The starting design was a 115-residue nanobody set against a mostly helical patch of a DUF507 domain-containing protein from unclassified Acidobacteriota. Every complex described here was modelled, so all contacts and binding outcomes are predictions rather than measurements. Numbering runs sequentially along each chain.

Target sequence: MALRREYVRFLSVKVAEELQKQEMIAVPEALDLAEQVFQVMDTEVNLEHRIDDEVRSLLNQYQDQMRQSGASYQEMFKLIKNKLVKERKLVL

Starting nanobody: QVQLQESGGGLVQPGGSLRLSCAASGSLSDLLLMGWYRQPPGKQREWVATILDNGNTNYADSVKGRFAISRDNAKNTVYLQMNDLKPEDTAVYYCNALSLSFISWGQGTQVTVSS

The two are predicted to dock like this:
Amino acid sequence: MALRREYVRFLSVKVAEELQKQEMIAVPEALDLAEQVFQVMDTEVNLEHRIDDEVRSLLNQYQDQMRQSGASYQEMFKLIKNKLVKERKLVL
Amino acid sequence: QVQLQESGGGLVQPGGSLRLSCAASGSLSDLLLMGWYRQPPGKQREWVATILDNGNTNYADSVKGRFAISRDNAKNTVYLQMNDLKPEDTAVYYCNALSLSFISWGQGTQVTVSS
Repeated sequence: MALRREYVRFLSVKVAEELQKQEMIAVPEALDLAEQVFQVMDTEVNLEHRIDDEVRSLLNQYQDQMRQSGASYQEMFKLIKNKLVKERKLVL
Repeated sequence: QVQLQESGGGLVQPGGSLRLSCAASGSLSDLLLMGWYRQPPGKQREWVATILDNGNTNYADSVKGRFAISRDNAKNTVYLQMNDLKPEDTAVYYCNALSLSFISWGQGTQVTVSS
């Protein structure tokens, strides 16, 4: 996890540096752009992990009902995840 | 919130059949599952059957092969077909719904299996 986030920041800096090299932006704008690119990329790369964490939180809330319903943890995980993805129109 | 309305209970002889209905209304988009529970006289409420939003079904061992749960999406109604009914199936049957944000219960419908 930390490795992925560090790599995303590395790529974001490289994108901004290349735009600066090609004289498409100035140095101060390159620093701001690198941070903006990082925020967008980090959000997208970590999106599935964030969704999975939310699903686990909901499963903890439903633990008693899930046990009573005959549905397995895995069935409920997939169901909740699919519902969240569809509701929020996500691409994972 | 989802509102649940049960119907179809009654008195039936052993070996007979009944179909329970549970009509759901309200905010249905985040619904995860619906199911049936029952409370026999003098006993705790027990799970009977569940239908997940993806169509998968699960049954308690005591009713497998005799009961079938189904859903009519056009009517937002879940059914419990009960065949080969036995005196031990006598109970108040409750419809239940679980969503991302809430749990709802119906008021219950009485099923009595007696000669």

From CDR1, Leu32 rested on the target's Met76, Leu79 and Ile80. In CDR2, Asp53 formed a salt bridge with the target's Lys83, while Thr50, Leu52 and Asn58 covered the target's turn from Ser69 to Ala71. CDR3 placed Leu100 against the target's Ile80, Lys83 and Leu84, and framework residues Tyr37 and Trp47 met its Gln68. This design served as the first lead.

## Design 1: position 31

The first mutation was leucine 31 to isoleucine in CDR1, where the backbone hydrogen-bonded to the target's Lys83. Binding was predicted to stay about the same. Ile31 only grazed Lys83, so that bond apparently mattered little.

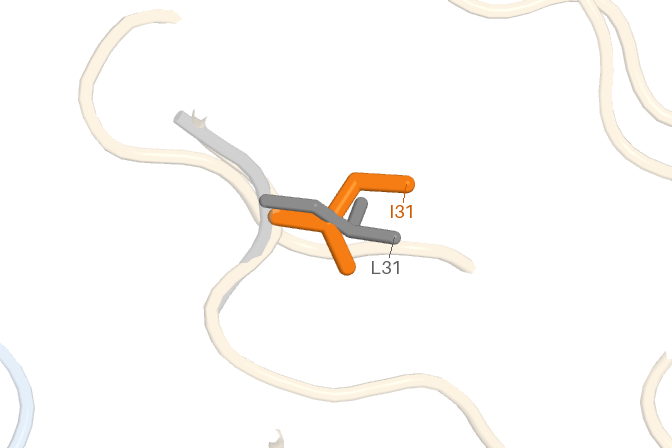
Leucine 31 to isoleucine, with the old side chain gray and the new one orange; target residues, blue in these close-ups, are too distant to appear here. Each close-up shows one of several predicted models, with close polar atoms joined by dashes; the text goes by what most predictions agree on, which may be fewer bonds.

## Design 2: positions 30, 32, 56 and 101

This design combined aspartate 30 to tyrosine, leucine 32 to histidine, asparagine 56 to serine and serine 101 to leucine. On the target, Asp30 had brushed Lys83, Leu32 had covered Met76, Leu79 and Ile80, Asn56 had brushed Glu75, and Ser101 had made a backbone hydrogen bond to Tyr62.

It was expected to be a much weaker binder, and it could not be placed reliably. Polar histidine may have suited the hydrophobic patch poorly, but no mutation was isolated.

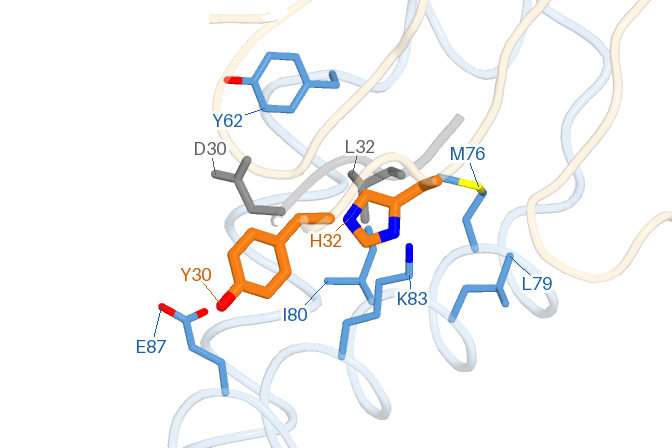
Leucine 32 to histidine and aspartate 30 to tyrosine, with the target's Met76, Leu79, Ile80 and Lys83.

## Design 3: position 50

Threonine 50 to isoleucine altered a CDR2 residue that lay against the target's Ser69 and hydrogen-bonded to its backbone. The predicted effect was negative. Ile50 contacted the target's Gly70 and Ala71 instead. Exposed backbone in a turn welcomes a polar partner, so losing the hydroxyl was the likely cost.

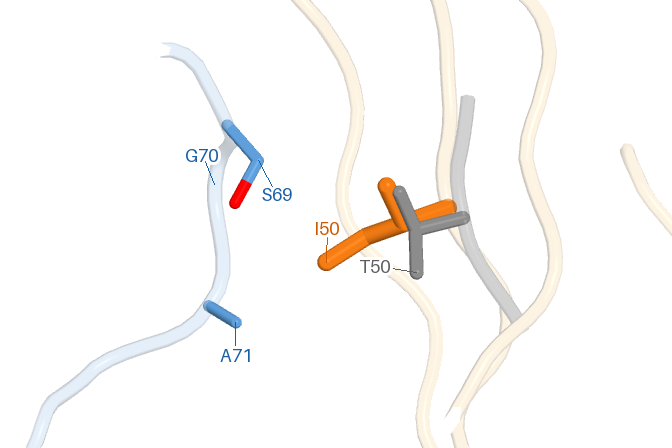
Threonine 50 to isoleucine beside the target's Ser69, Gly70 and Ala71.

## Design 4: position 31

Leucine 31 to glutamate put a negative charge on the residue whose backbone bonded to the target's Lys83. No real change in binding was predicted. Glu31 hardly reached the lysine and formed no salt bridge, suggesting that this side chain lay outside the interface.

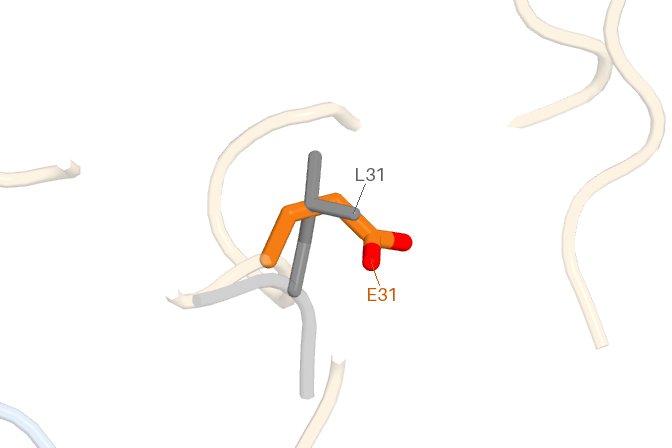
Leucine 31 to glutamate, with no target residue near enough to draw.

## Design 5: position 52

Leucine 52, which leaned on the target's Ala71, Glu75 and Leu79, was mutated to methionine. The design was expected to bind about as well as the current lead. Met52 retained Ala71 and Glu75 but lost Leu79; a flexible hydrophobic chain of similar size was probably an adequate substitute.

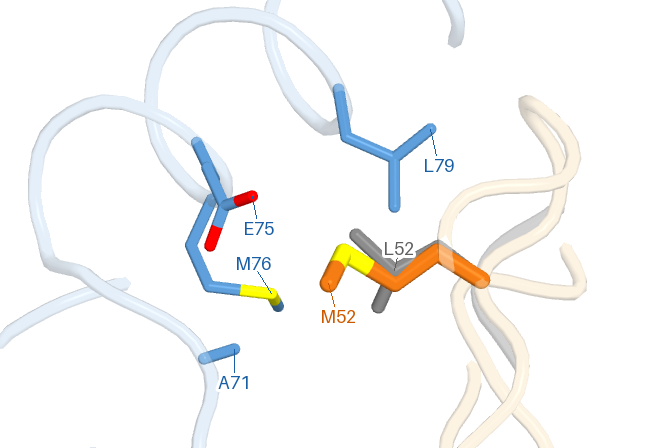
Leucine 52 to methionine among the target's Ala71, Glu75, Met76 and Leu79.

## Design 6: position 99

In CDR3, serine 99 to tyrosine enlarged a residue that skimmed the target's Tyr62. The predicted effect was neutral. The ring made no closer contact, so the extra bulk presumably went unused.

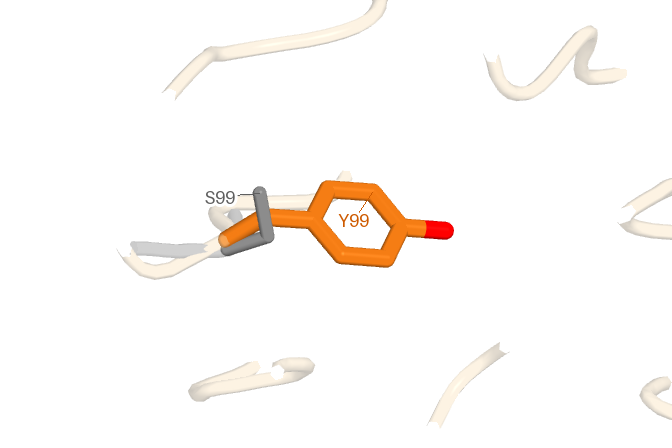
Serine 99 to tyrosine, with no target residue within drawing range.

## Design 7: positions 52 and 58

Leucine 52 to lysine was paired with asparagine 58 to histidine. The leucine had touched the target's Ala71, Glu75 and Leu79, and the asparagine its Gly70. The pair was predicted to weaken binding sharply, and no dependable pose emerged. A charge in a partly hydrophobic site or a ring against the turn could have been responsible.

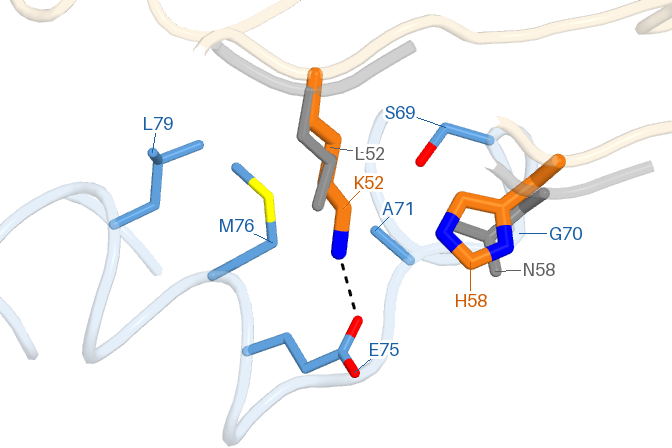
Leucine 52 to lysine and asparagine 58 to histidine, near the target's Gly70, Ala71, Glu75 and Leu79.

## Design 8: positions 30, 32, 99 and 103

The mutations were aspartate 30 to threonine, leucine 32 to isoleucine, serine 99 to threonine and isoleucine 103 to aspartate. Asp30 and Ser99 had only grazed the target, whereas Leu32 had covered its Met76, Leu79 and Ile80, and Ile103 its Gln65.

A weaker binder was expected, and its pose was uncertain. Swapping the hydrophobic contact at 103 for a charge was a plausible cause, though never tested alone.

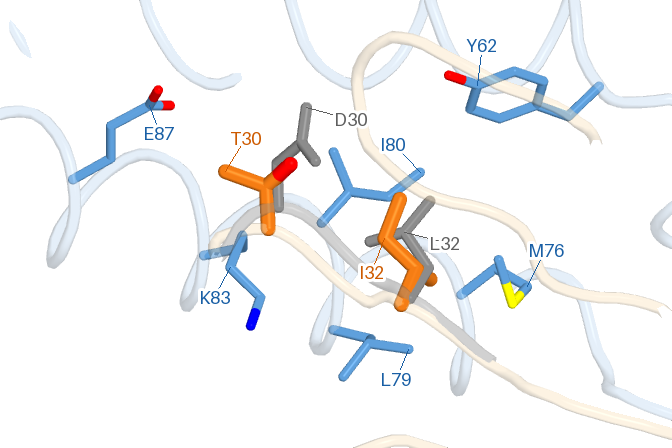
Leucine 32 to isoleucine and aspartate 30 to threonine, laid onto the earlier pose by the target's Met76, Leu79, Ile80 and Lys83.

## Design 9: positions 32 and 52

Leucine 32 to histidine and leucine 52 to tyrosine replaced residues that shared the target's Leu79 and, between them, reached from its Ala71 to Ile80. These mutations were predicted to weaken binding. The model gave no trustworthy placement; rigid, partly polar rings may have fitted this surface less well than aliphatic chains.

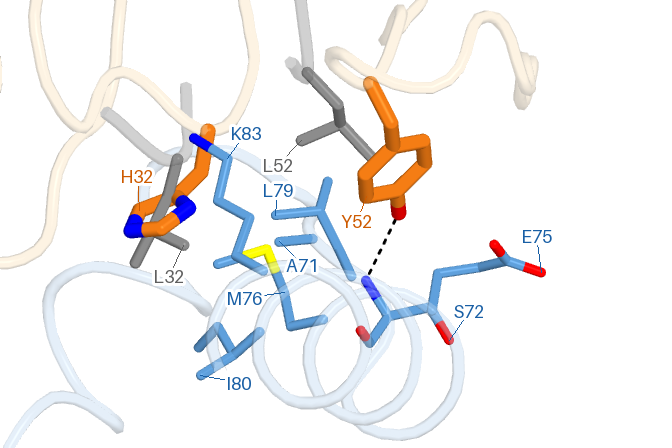
Leucine 52 to tyrosine and leucine 32 to histidine, with the target's Glu75, Met76, Leu79 and Ile80.

## Design 10: positions 99 and 100

Serine 99 to aspartate came with leucine 100 to tyrosine. Ser99 had skimmed the target's Tyr62, and Leu100 had nestled against its Ile80, Lys83 and Leu84. The predicted effect was negative, with the pose unresolved. Tyrosine may have crowded the leucine's site, although the added charge could also have contributed.

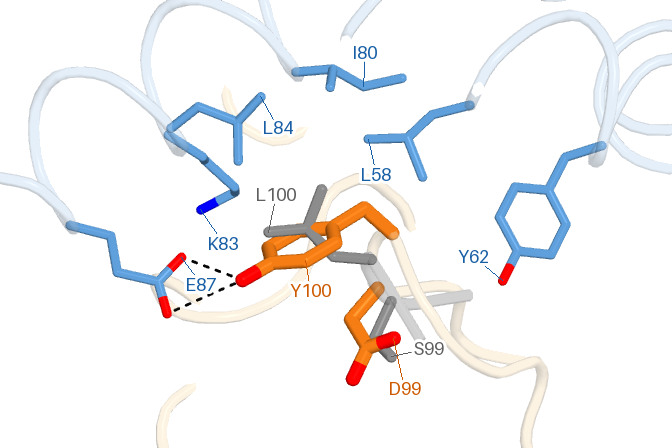
Leucine 100 to tyrosine and serine 99 to aspartate, near the target's Tyr62, Ile80, Lys83 and Leu84.

## Design 11: positions 30 and 56

Aspartate 30 to threonine and asparagine 56 to arginine changed residues that had just brushed the target's Lys83 and Glu75, respectively. Together they were predicted to strengthen binding, and this design became the current lead.

Arg56 formed a salt bridge with the target's Glu75 and lay against its Ala71. Thr30 met the target's Glu87, which also gained a hydrogen bond from binder Ser29, while Leu32 shifted off the target's Met76 and Leu79 toward Lys83. Pairing with one glutamate and removing a negative charge near another could both have helped.

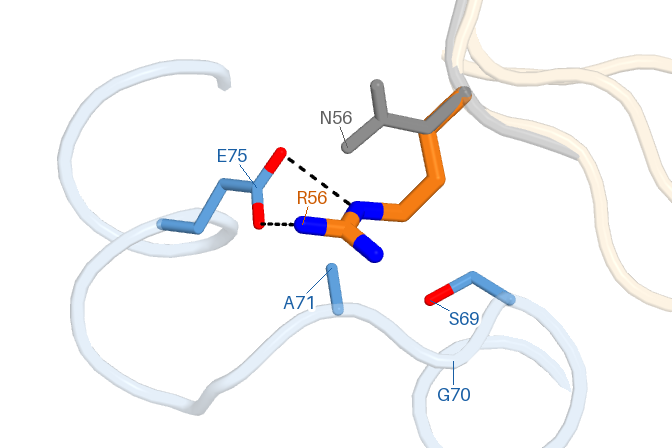
Asparagine 56 to arginine by the target's Ala71 and Glu75, with the old binder laid onto the new pose.

## Design 12: positions 50, 52, 53 and 103

Threonine 50 to glutamine, leucine 52 to threonine, aspartate 53 to valine and isoleucine 103 to valine came together. In the current lead, Thr50 touched the target's Ser69, Leu52 its Ser69 and Met76, and Ile103 its Tyr62, while Asp53 paired with its Lys83.

Binding was predicted to weaken greatly, and no reliable complex resulted. Valine cannot form the salt bridge, and the shorter side chains may have left gaps, but the causes could not be separated.

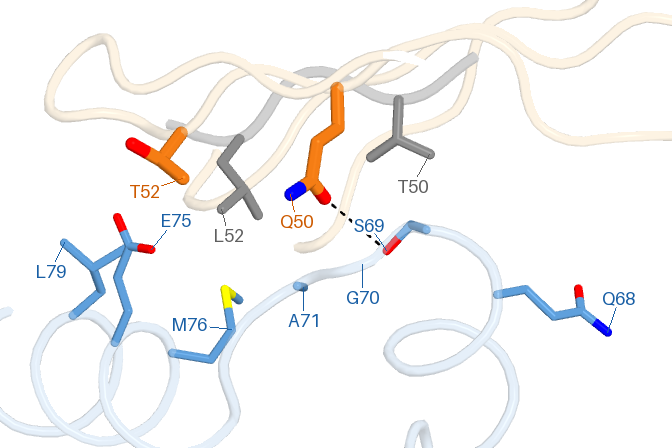
Threonine 50 to glutamine and leucine 52 to threonine, with the target's Ser69, Met76 and Leu79.

## Design 13: position 101

Serine 101, by then only grazing the target's Tyr62, was mutated to tyrosine. This design was expected to be a stronger binder and took over as the current lead. Tyr101 rested on the target's Glu87 and hydrogen-bonded to it and to Arg88, although binder Ser29 lost its bond to Glu87. A long side chain with a polar tip probably reached partners that serine could not.

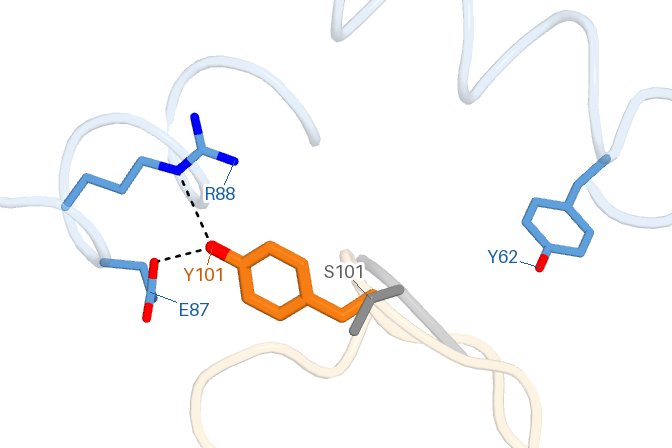
Serine 101 to tyrosine, with the target's Tyr62, Glu87 and Arg88.

## Design 14: positions 28, 32, 99 and 102

Next came leucine 28 to valine, leucine 32 to isoleucine, serine 99 to threonine and phenylalanine 102 to glycine. Leu32 had contacted the target's Leu58, Ile80 and Lys83, and Ser99 had brushed its Leu58; Leu28 and Phe102 had no stable partner.

The predicted effect was positive, and these mutations joined the current lead. Ile32 kept only the target's Ile80, and Thr99 and Gly102 made glancing contact. Binder Ser29 regained its bond to the target's Glu87, while Tyr101 lost its packing there and its bond to Arg88. The contacts did not explain the gain. The mutations at 32 and 99 had also appeared in design 8, so that setback probably arose from its other mutations or its context.

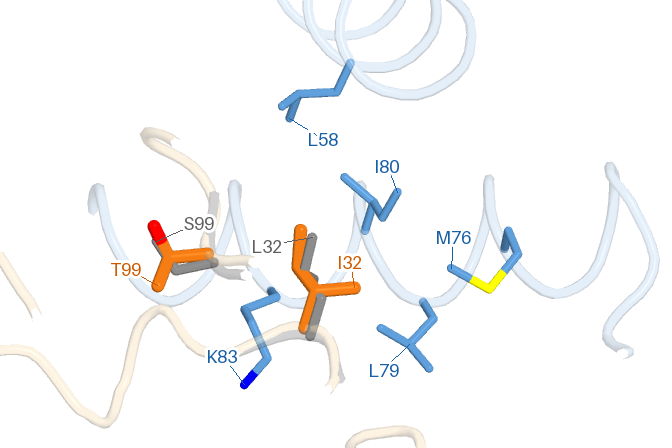
Leucine 32 to isoleucine and serine 99 to threonine, near the target's Leu58, Ile80 and Lys83.

## Design 15: position 100

Leucine 100 to isoleucine reshaped a side chain lying on the target's Lys83, Leu84 and Glu87. Predicted binding was essentially unchanged, so the current lead kept leucine. Ile100 held Leu84 and Glu87 but released Lys83, suggesting that aliphatic bulk mattered more than exact branching.

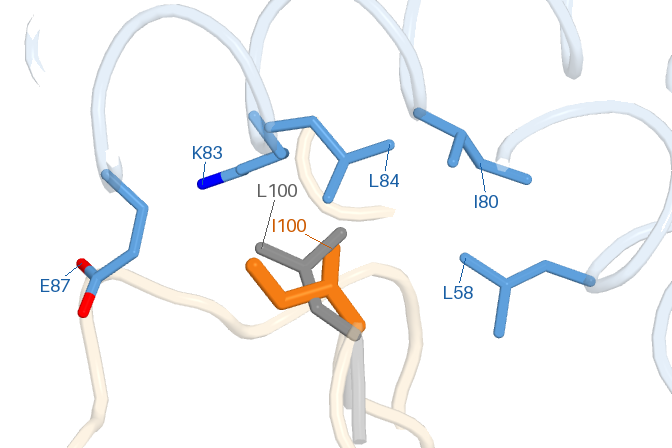
Leucine 100 to isoleucine against the target's Lys83, Leu84 and Glu87.

## Design 16: positions 31, 33, 52 and 102

This design carried leucine 31 to glutamate, leucine 33 to glutamine, leucine 52 to serine and glycine 102 to arginine. On the target, Leu31 had bonded through its backbone to Lys83, Leu33 had touched Gln65, Leu52 had spanned Ser69, Met76 and Leu79, and Gly102 had grazed Tyr62.

It was expected to be a weaker binder. Glu31 kept the backbone bond, and Gln33 and Arg102 gained hydrogen bonds to the target's Gln65 and Tyr62, but Ser52 scarcely reached the surface. Lost hydrophobic packing may have outweighed the new polar contacts.

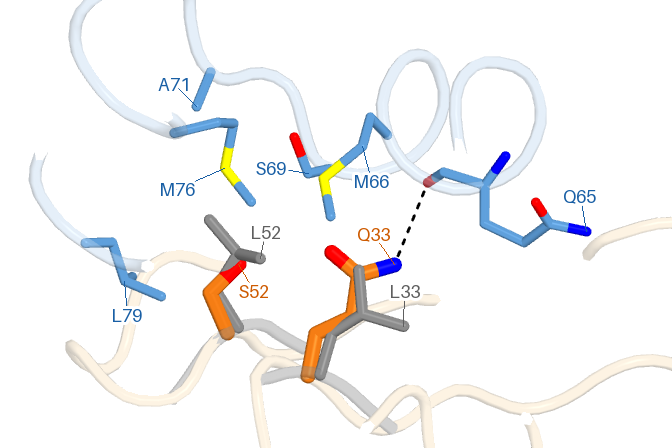
Leucine 52 to serine and leucine 33 to glutamine, with the target's Gln65, Ser69, Met76 and Leu79.

## Design 17: positions 50, 52, 54 and 58

CDR2 received threonine 50 to glutamine, leucine 52 to tyrosine, asparagine 54 to tyrosine and asparagine 58 to histidine. Thr50 had touched the target's Ser69, Leu52 its Ser69, Met76 and Leu79, and Asn54 its Glu75 and Leu79. Asn58 had lain along the target's Gln68 to Gly70, hydrogen-bonding to the Gln68 backbone.

The predicted effect was strongly negative. Gln50 hydrogen-bonded to the target's Ser69 and both tyrosines kept most of the old contacts, but His58 had no lasting partner. Losing that hold on the turn was a plausible cause, consistent with design 7, though neither design isolated it.

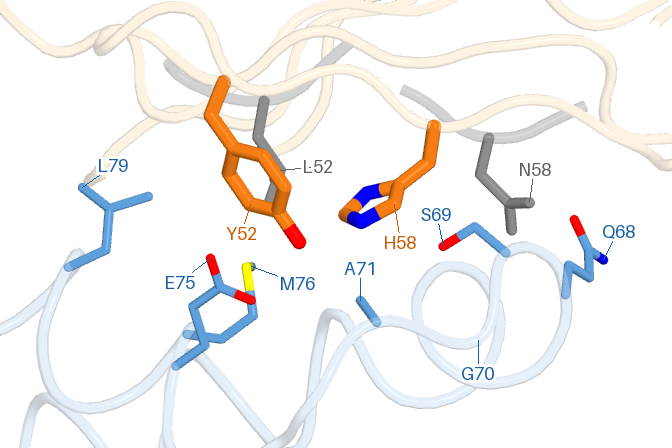
Leucine 52 to tyrosine and asparagine 58 to histidine, by the target's Gln68, Ser69, Gly70, Met76 and Leu79.

## The resulting nanobody

Design 14 was the best overall, with a confidently modelled interface and much stronger predicted binding than the start. It carried Val28, Thr30, Ile32, Arg56, Thr99, Tyr101 and Gly102.

Final sequence: QVQLQESGGGLVQPGGSLRLSCAASGSVSTLILMGWYRQPPGKQREWVATILDNGRTNYADSVKGRFAISRDNAKNTVYLQMNDLKPEDTAVYYCNALTLYGISWGQGTQVTVSS

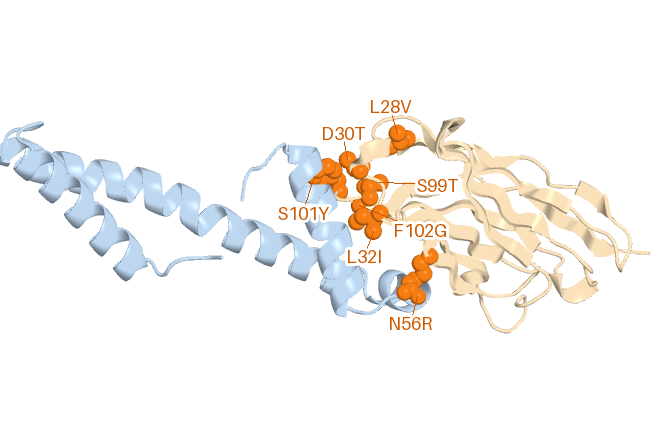
The final complex, with the target pale blue, the binder pale orange and side chains that differ from the start as orange spheres.

## What the target wants

The predictions favored aliphatic side chains on the target's hydrophobic helix face: leucine or isoleucine at binder position 32 for Ile80 and at 100 for Leu84, and leucine or methionine at 52 beside Met76 and Leu79. Designs with rings at these positions, or with small polar or charged residues at 52, were all predicted to bind more weakly, though each carried other mutations.

Around that core, the favored designs matched charges, with Asp53 facing the target's Lys83 and Arg56 its Glu75, and had neutral Thr30 beside its Glu87. They held the target's Gln68 to Gly70 with compact, polar Thr50 and Asn58, supported by framework Tyr37 and Trp47, and kept Ile103 on its Tyr62 and Gln65. Tyrosine at 101 helped on its own, although its contacts faded in the final model. Positions 31 and 99 tolerated the single mutations tried but offered no gain. The predictions argued against isoleucine at 50 and, less directly, against histidine at 58 or giving up the salt bridge at 53.